Researcher: The target is a hemerythrin domain-containing protein from Pseudonocardia parietis, possibly just one domain of it. Our 63-residue minibinder faces several of its helices and a proline-rich loop.

Target: MAQAPTGTAGDVVDELTRDHKEALETLAQVSRKSTTLLERRTLIDTVIGEVVRHSVAEEMYVYPVMRDRFDDGAEMVDHDADEHAQLERVMLELEKTDPGEGRFDELVGEMTEALRHHAEDEENEQFPRLRAHVDPDTLQKMREQVDRAKQIAPTRPHPDAPNSEVFHKLAGPGVGMIDRMRDRLSGRLGS

Starting binder: MEKYEKRYKEVYDSLKSEFAKEVFKKYFDAFKELYDAGLSEEEAKDIFDAMVYVVKRFYDKYR

Backbone model:
Amino acid sequence: MAQAPTGTAGDVVDELTRDHKEALETLAQVSRKSTTLLERRTLIDTVIGEVVRHSVAEEMYVYPVMRDRFDDGAEMVDHDADEHAQLERVMLELEKTDPGEGRFDELVGEMTEALRHHAEDEENEQFPRLRAHVDPDTLQKMREQVDRAKQIAPTRPHPDAPNSEVFHKLAGPGVGMIDRMRDRLSGRLGS
Amino acid sequence: MEKYEKRYKEVYDSLKSEFAKEVFKKYFDAFKELYDAGLSEEEAKDIFDAMVYVVKRFYDKYR
Repeated sequence: MAQAPTGTAGDVVDELTRDHKEALETLAQVSRKSTTLLERRTLIDTVIGEVVRHSVAEEMYVYPVMRDRFDDGAEMVDHDADEHAQLERVMLELEKTDPGEGRFDELVGEMTEALRHHAEDEENEQFPRLRAHVDPDTLQKMREQVDRAKQIAPTRPHPDAPNSEVFHKLAGPGVGMIDRMRDRLSGRLGS
Repeated sequence: MEKYEKRYKEVYDSLKSEFAKEVFKKYFDAFKELYDAGLSEEEAKDIFDAMVYVVKRFYDKYR
């Protein structure tokens, strides 16, 4: 009957819903008074990466299905794409803003509200409609596709041109992919 | 793998940015390594499609 993925139950809708919840929880942690400035930078960079990966996966594997299957799919997807663009602008500014500045707090609030509105649009209307228009086996396949896309996606909204030294010393686009995918291919690295 | 090398060349030649071409080459080198490590055809297709999307979406600036 139903076949739950290892480590995470459910289909693509469940996974994307969990992404929203986890990102909003991380954003709430950034805002806590007990969170240090270093922790604020670390948490915000982490959630930015999570949101970028989430957005890529939706753009690749969810929005085309919505565009194809919903009578208003083109307009709905265009709206969602606008929300992703708005999030990207806020995230880009957050990357450039010192966590000790008042502007940082304003941007965290803006990101939180944008993400909440995005999540509400999807969870309250779009995801239930997706389940109504797409069979369970396809929803499970979409989950696998989403997982793979997240492993390929960048962790920043606008990756800079390569600095030759930084590009070679840090995981470049392909190197990060190798590390993430090798772990997934049955732990060859763990041997 | 021949079909992915053909698709790689087509996508590479279509990119407008030299930076994007450099990024895509790095992605494809990694893809070949994963492919040789035992990707299923479904996995290979999804990974390659994601590489193309990411490069065009984030790295191939039109200017």

Modeller: All structures and binding outcomes here come from computation, not measurement. Each mutant is built on and compared with the best so far, the working design.

Researcher: If the binder carried M51N/Y53V, would it bind more strongly?

Modeller: No, predicted binding weakens sharply, with no reliable pose. In helix 3, Met51 only grazes the target, while Tyr53 rests on target Val56, Glu59 and Met60 and hydrogen-bonds to Glu59. Valine lacks that reach and hydroxyl, though either substitution could be responsible.

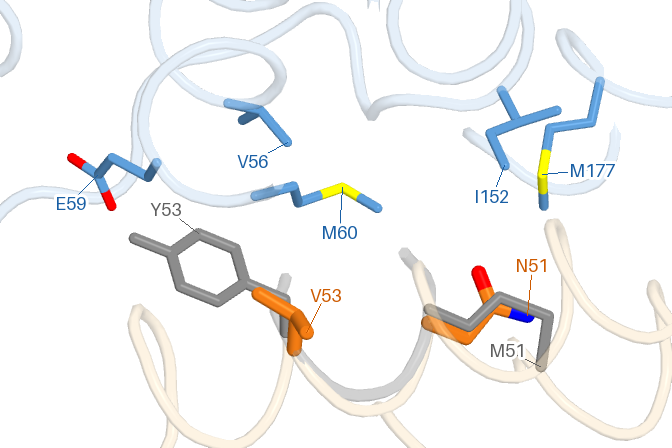
M51N/Y53V near target Val56, Glu59, Met60 and Ile152, with old side chains gray, new ones orange and target residues blue. Each close-up shows one of several predicted models, with close polar atoms joined by dashes; the text counts only contacts that most of the models share.

Researcher: What consequence does E43Y/R57H have?

Modeller: Modelled binding becomes much weaker, leaving the pose uncertain. Both helix 3 residues originally form salt bridges, Glu43 with target Arg184 and Arg57 with target Glu59 and Glu88. Neither replacement is reliably charged.

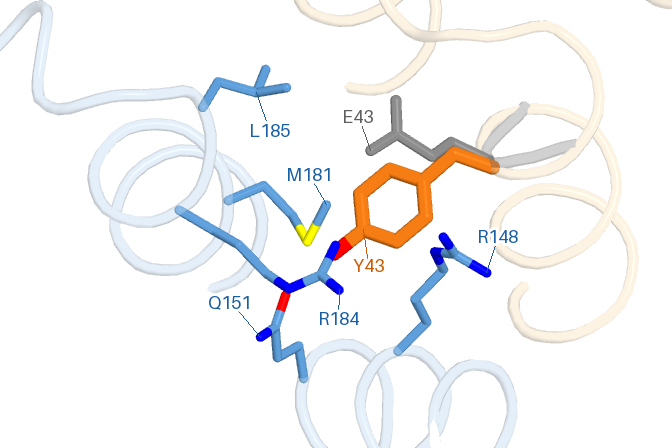
E43Y on the earlier pose, near target Arg148 and Arg184.

Researcher: Does R57Y improve or worsen binding?

Modeller: It greatly worsens predicted binding, with no dependable placement. A neutral ring cannot form salt bridges with target Glu59 and Glu88, suggesting that this acidic patch needs a long, positive side chain.

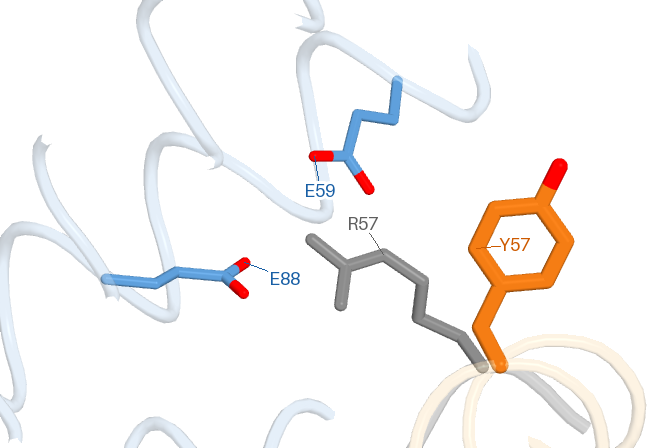
R57Y on the earlier pose, near target Glu59 and Glu88.

Researcher: Would F19R strengthen binding?

Modeller: No, computed binding falls steeply and the pose is unresolved. Phe19, in helix 2, lies against target Asp160, Ala161 and Pro162. Arginine might seem suited to the aspartate, but this loop apparently prefers a flat, nonpolar ring.

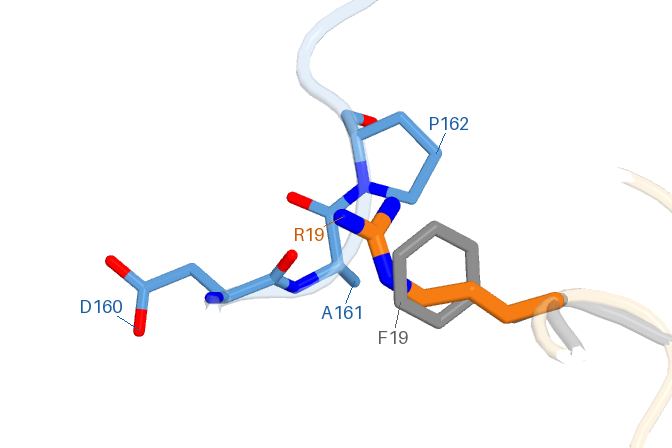
F19R on the earlier pose, near target Asp160, Ala161 and Pro162.

Researcher: What does F58I/K61S do?

Modeller: Predicted binding becomes far weaker, with no trustworthy pose. In helix 3, Phe58 nestles among target Val52, Val56, Pro154, Pro157 and Pro159, whereas Lys61 has no lasting contact. Losing the ring is the likelier cause, although it is not isolated.

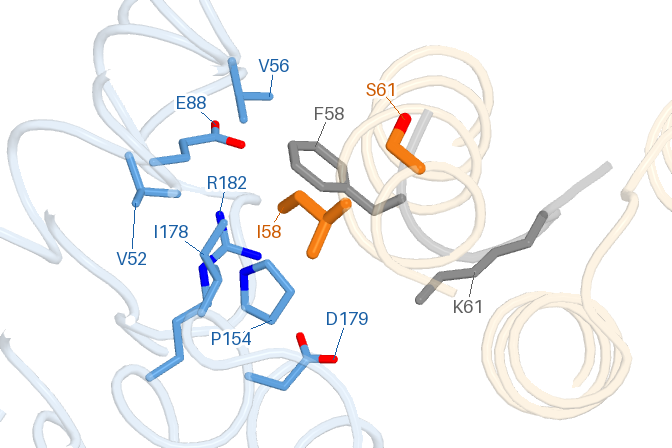
F58I/K61S with target Val52, Val56, Glu88 and Pro154.

Researcher: Does E33L help or hurt?

Modeller: Neither; the prediction looks neutral. Helix 2 loses its salt bridge from Glu33 to target Arg182, which leucine merely brushes, while binder Leu34 gains contact with target Ile178. The bridge seems dispensable.

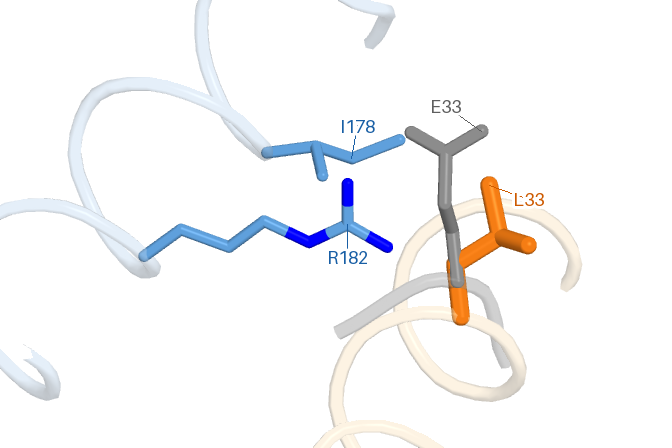
E33L near target Ile178 and Arg182.

Researcher: Would binding strengthen with V23I?

Modeller: No, it is expected to stay about the same. In helix 2, Val23 hardly reaches target Pro173. The larger isoleucine meets both Pro173 and target Phe167, but binder Lys26 loses Phe167, so the changes may cancel.

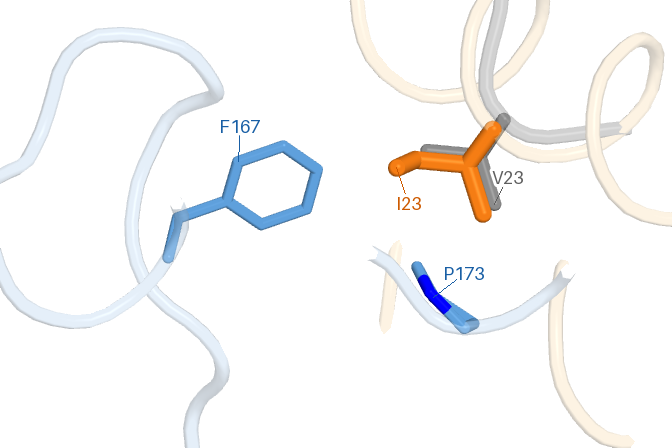
V23I near target Phe167 and Pro173.

Researcher: What follows from D46L/I47T?

Modeller: Modelled binding drops heavily, without a credible pose. In helix 3, Asp46 hydrogen-bonds to target Gln145 and pairs with target Arg148, neither of which leucine's side chain can do. Threonine also puts a polar group where Ile47 touches target Met181. Either could matter.

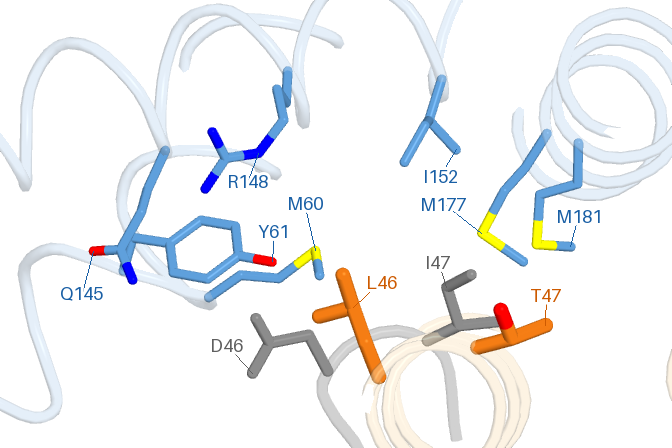
D46L/I47T near target Gln145, Arg148 and Met181.

Researcher: Is Y53I better or worse?

Modeller: Much worse in the prediction, with no settled pose. Like valine earlier, isoleucine is branched and hydrophobic, and cannot hydrogen-bond to target Glu59. Covering target Val56 and Met60 while reaching that glutamate probably calls for tyrosine's ring and hydroxyl.

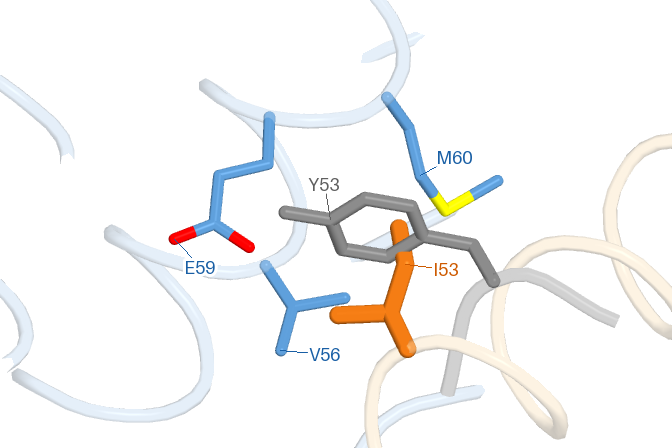
Y53I near target Val56, Glu59 and Met60.

Researcher: Would I47L/D49W tighten binding?

Modeller: No, predicted binding is far weaker and the placement unclear. Leucine reshapes the side chain facing target Met181, and tryptophan adds bulk to helix 3 where Asp49 skims target Met60 and Tyr61. Crowding is plausible, but the effects cannot be separated.

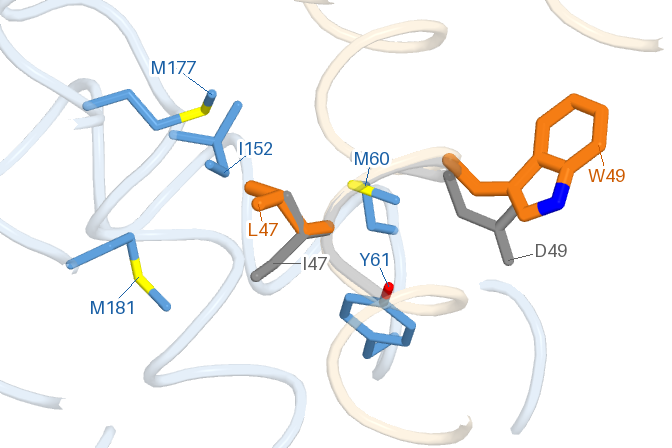
I47L/D49W on the earlier pose, near target Met60, Tyr61 and Met181.

Researcher: What effect does Y27I/A30D have?

Modeller: Computed binding becomes much weaker, with no convincing pose. In helix 2, Tyr27 hydrogen-bonds to the backbone of target Ile152 and touches target Pro173 and Met177. Ala30 sits against target Gly174 and Ile178. Losing the hydroxyl or burying a charge could each be costly.

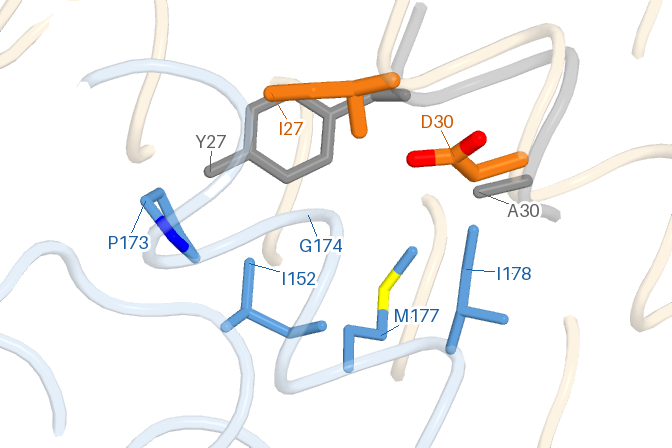
Y27I/A30D near target Ile152, Pro173, Gly174, Met177 and Ile178.

Researcher: Does K26E improve or worsen things?

Modeller: It improves predicted binding and enters the working design. Lys26, in helix 2, leans on target Phe167, whereas glutamate finds no stable partner. Binder Asp46 also loses its backbone hydrogen bond to target Tyr61. These contacts do not explain the gain.

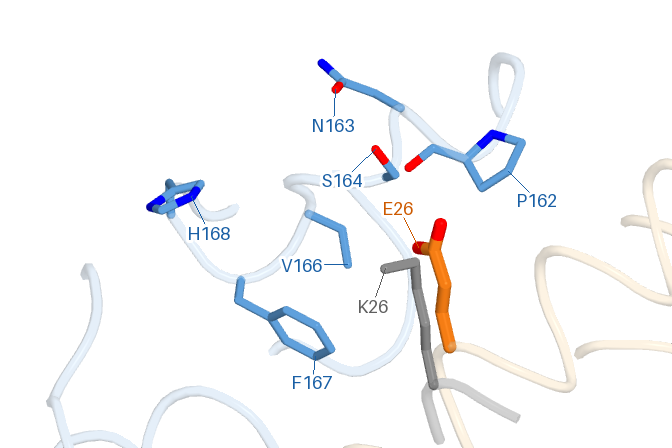
K26E near target Pro162, Asn163 and Phe167.

Researcher: Would adding A50T/F58Y strengthen binding?

Modeller: Yes, predicted binding gets much stronger, and both join the working design. In helix 3, Ala50 touches target Met60 and Ile152. Threonine keeps Ile152, exchanges Met60 for target Ala149 and hydrogen-bonds to target Tyr61, so its hydroxyl may suit this partly polar spot. Tyr58 retains phenylalanine's valine and proline contacts. The pose shifts, bringing binder Glu26 onto target Pro162 and binder Tyr27 onto target Asn163 and Val166. Neither substitution can take sole credit.

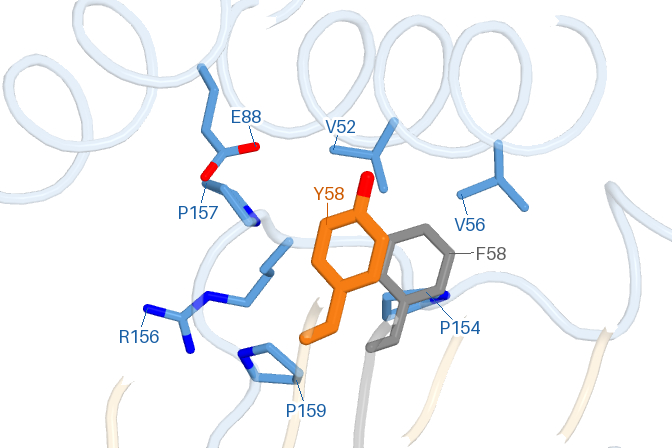
F58Y among target Val52, Val56, Pro154, Pro157 and Pro159.

Researcher: What consequence does A37H/D46S have?

Modeller: Modelled binding becomes weaker. In helix 2, Ala37 sits on target Ile178, while histidine only grazes target Leu185 and Leu189. Ser46 hydrogen-bonds to target Arg148 but lacks aspartate's charge and its bond to target Gln145. Binder Glu42 picks up both partners, apparently without making up for the combined changes.

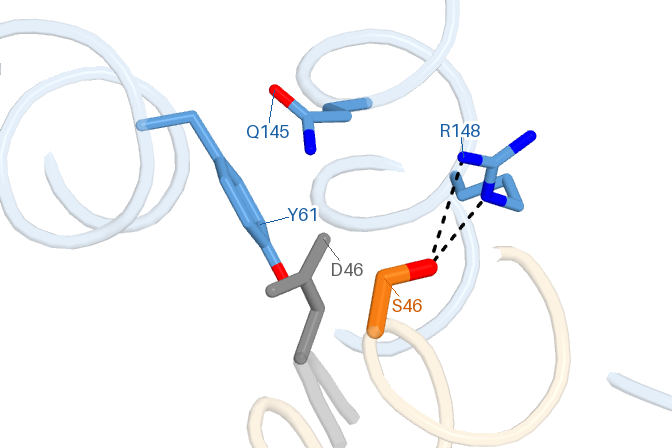
D46S near target Tyr61, Gln145 and Arg148.

Researcher: Does E43W/I47F help or harm binding?

Modeller: It harms predicted binding greatly. In the working design, Glu43 has little contact, while Ile47 fits against target Arg148, Ile152 and Leu170. The binder shifts, putting Trp43 on target Pro64 and Phe47 on target Met60 and Tyr61, and helix 2 loses contacts with target Asn163 and Phe167. The rings may be too large for the previous fit.

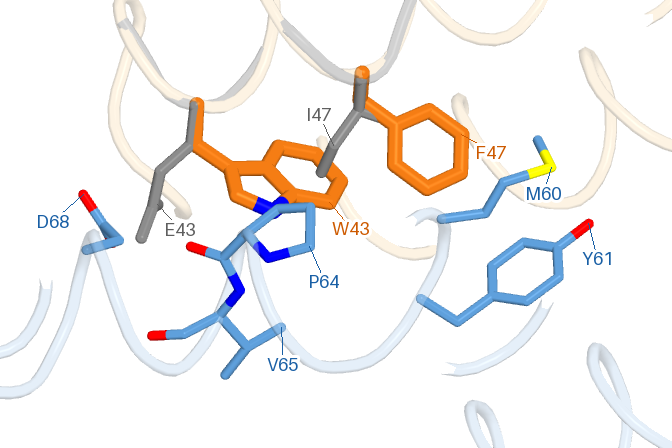
E43W/I47F near target Met60, Tyr61 and Pro64, with the old binder laid onto the new pose.

Researcher: Would E26N/D49Y make binding stronger?

Modeller: No, computed binding weakens severely, with no reliable pose. Asparagine shortens and neutralizes the side chain touching target Pro162. Tyrosine, like tryptophan earlier, puts a ring where Asp49 skims target Met60. That recurring bulk is suspect, but never appears alone.

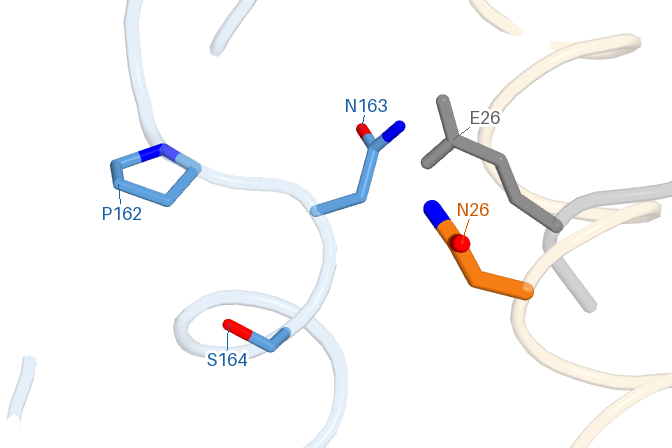
E26N near target Pro162, Asn163 and Ser164.

Researcher: What does A37F do?

Modeller: Predicted binding becomes weaker. Phenylalanine trades alanine's contact with target Ile178 for target Arg182, Leu185 and Ser186. The pose shifts, and binder Val23, Glu26 and Tyr27 lose contacts with target Pro162 or Asn163. A ring here may lever helix 2 off that loop.

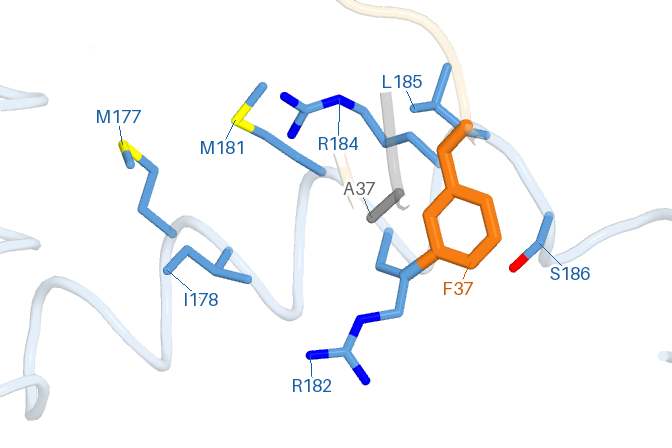
A37F near target Ile178, Arg182, Leu185 and Ser186.

Researcher: Does E33Q/E43F improve or worsen binding?

Modeller: It worsens modelled binding considerably. Gln33 keeps glutamate's contact with target Phe167, and Phe43 settles against target Arg148. However, binder Ile47 loses target Leu170, and binder Arg63 loses its hydrogen bond to target His158. Both substitutions remove negative charge, but the cause remains uncertain.

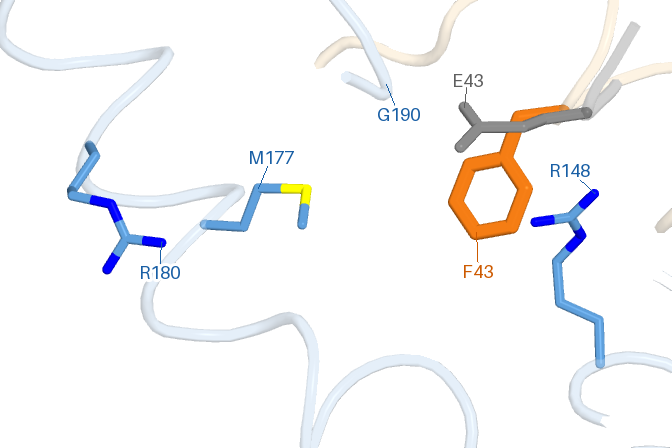
E43F near target Arg148, Met177 and Arg180.

Researcher: Which design is best overall?

Modeller: The one carrying K26E/A50T/F58Y, with a confidently modelled interface and far stronger predicted binding than the start.

Final binder: MEKYEKRYKEVYDSLKSEFAKEVFKEYFDAFKELYDAGLSEEEAKDIFDTMVYVVKRYYDKYR

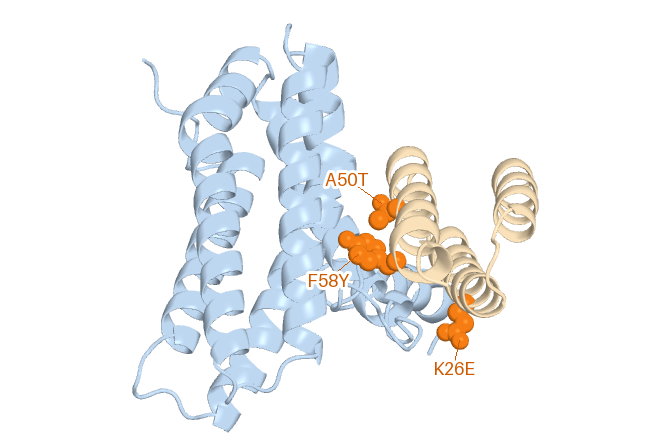
The final complex, with target pale blue, binder pale orange and side chains changed from the start as orange spheres.

Researcher: What does this target want from a binder?

Modeller: The predictions favor aromatic Phe19 against the target's loop, Tyr53 reaching target Glu59, and positive Arg57 between target Glu59 and Glu88. They also favor Glu26, and small, polar Thr50 together with Tyr58 among the target's valines and prolines.

Evidence from paired substitutions, which is less certain, supports keeping Tyr27's bond to the target backbone, small Ala30, acidic Asp46 beside target Arg148, and hydrophobic Ile47. Binder positions 23 and 33 tolerate the aliphatic replacements tried in the starting pose.

Position 37 appears to need a small side chain. Rings at binder positions 43 and 49 also look best avoided, although those appear only alongside other substitutions.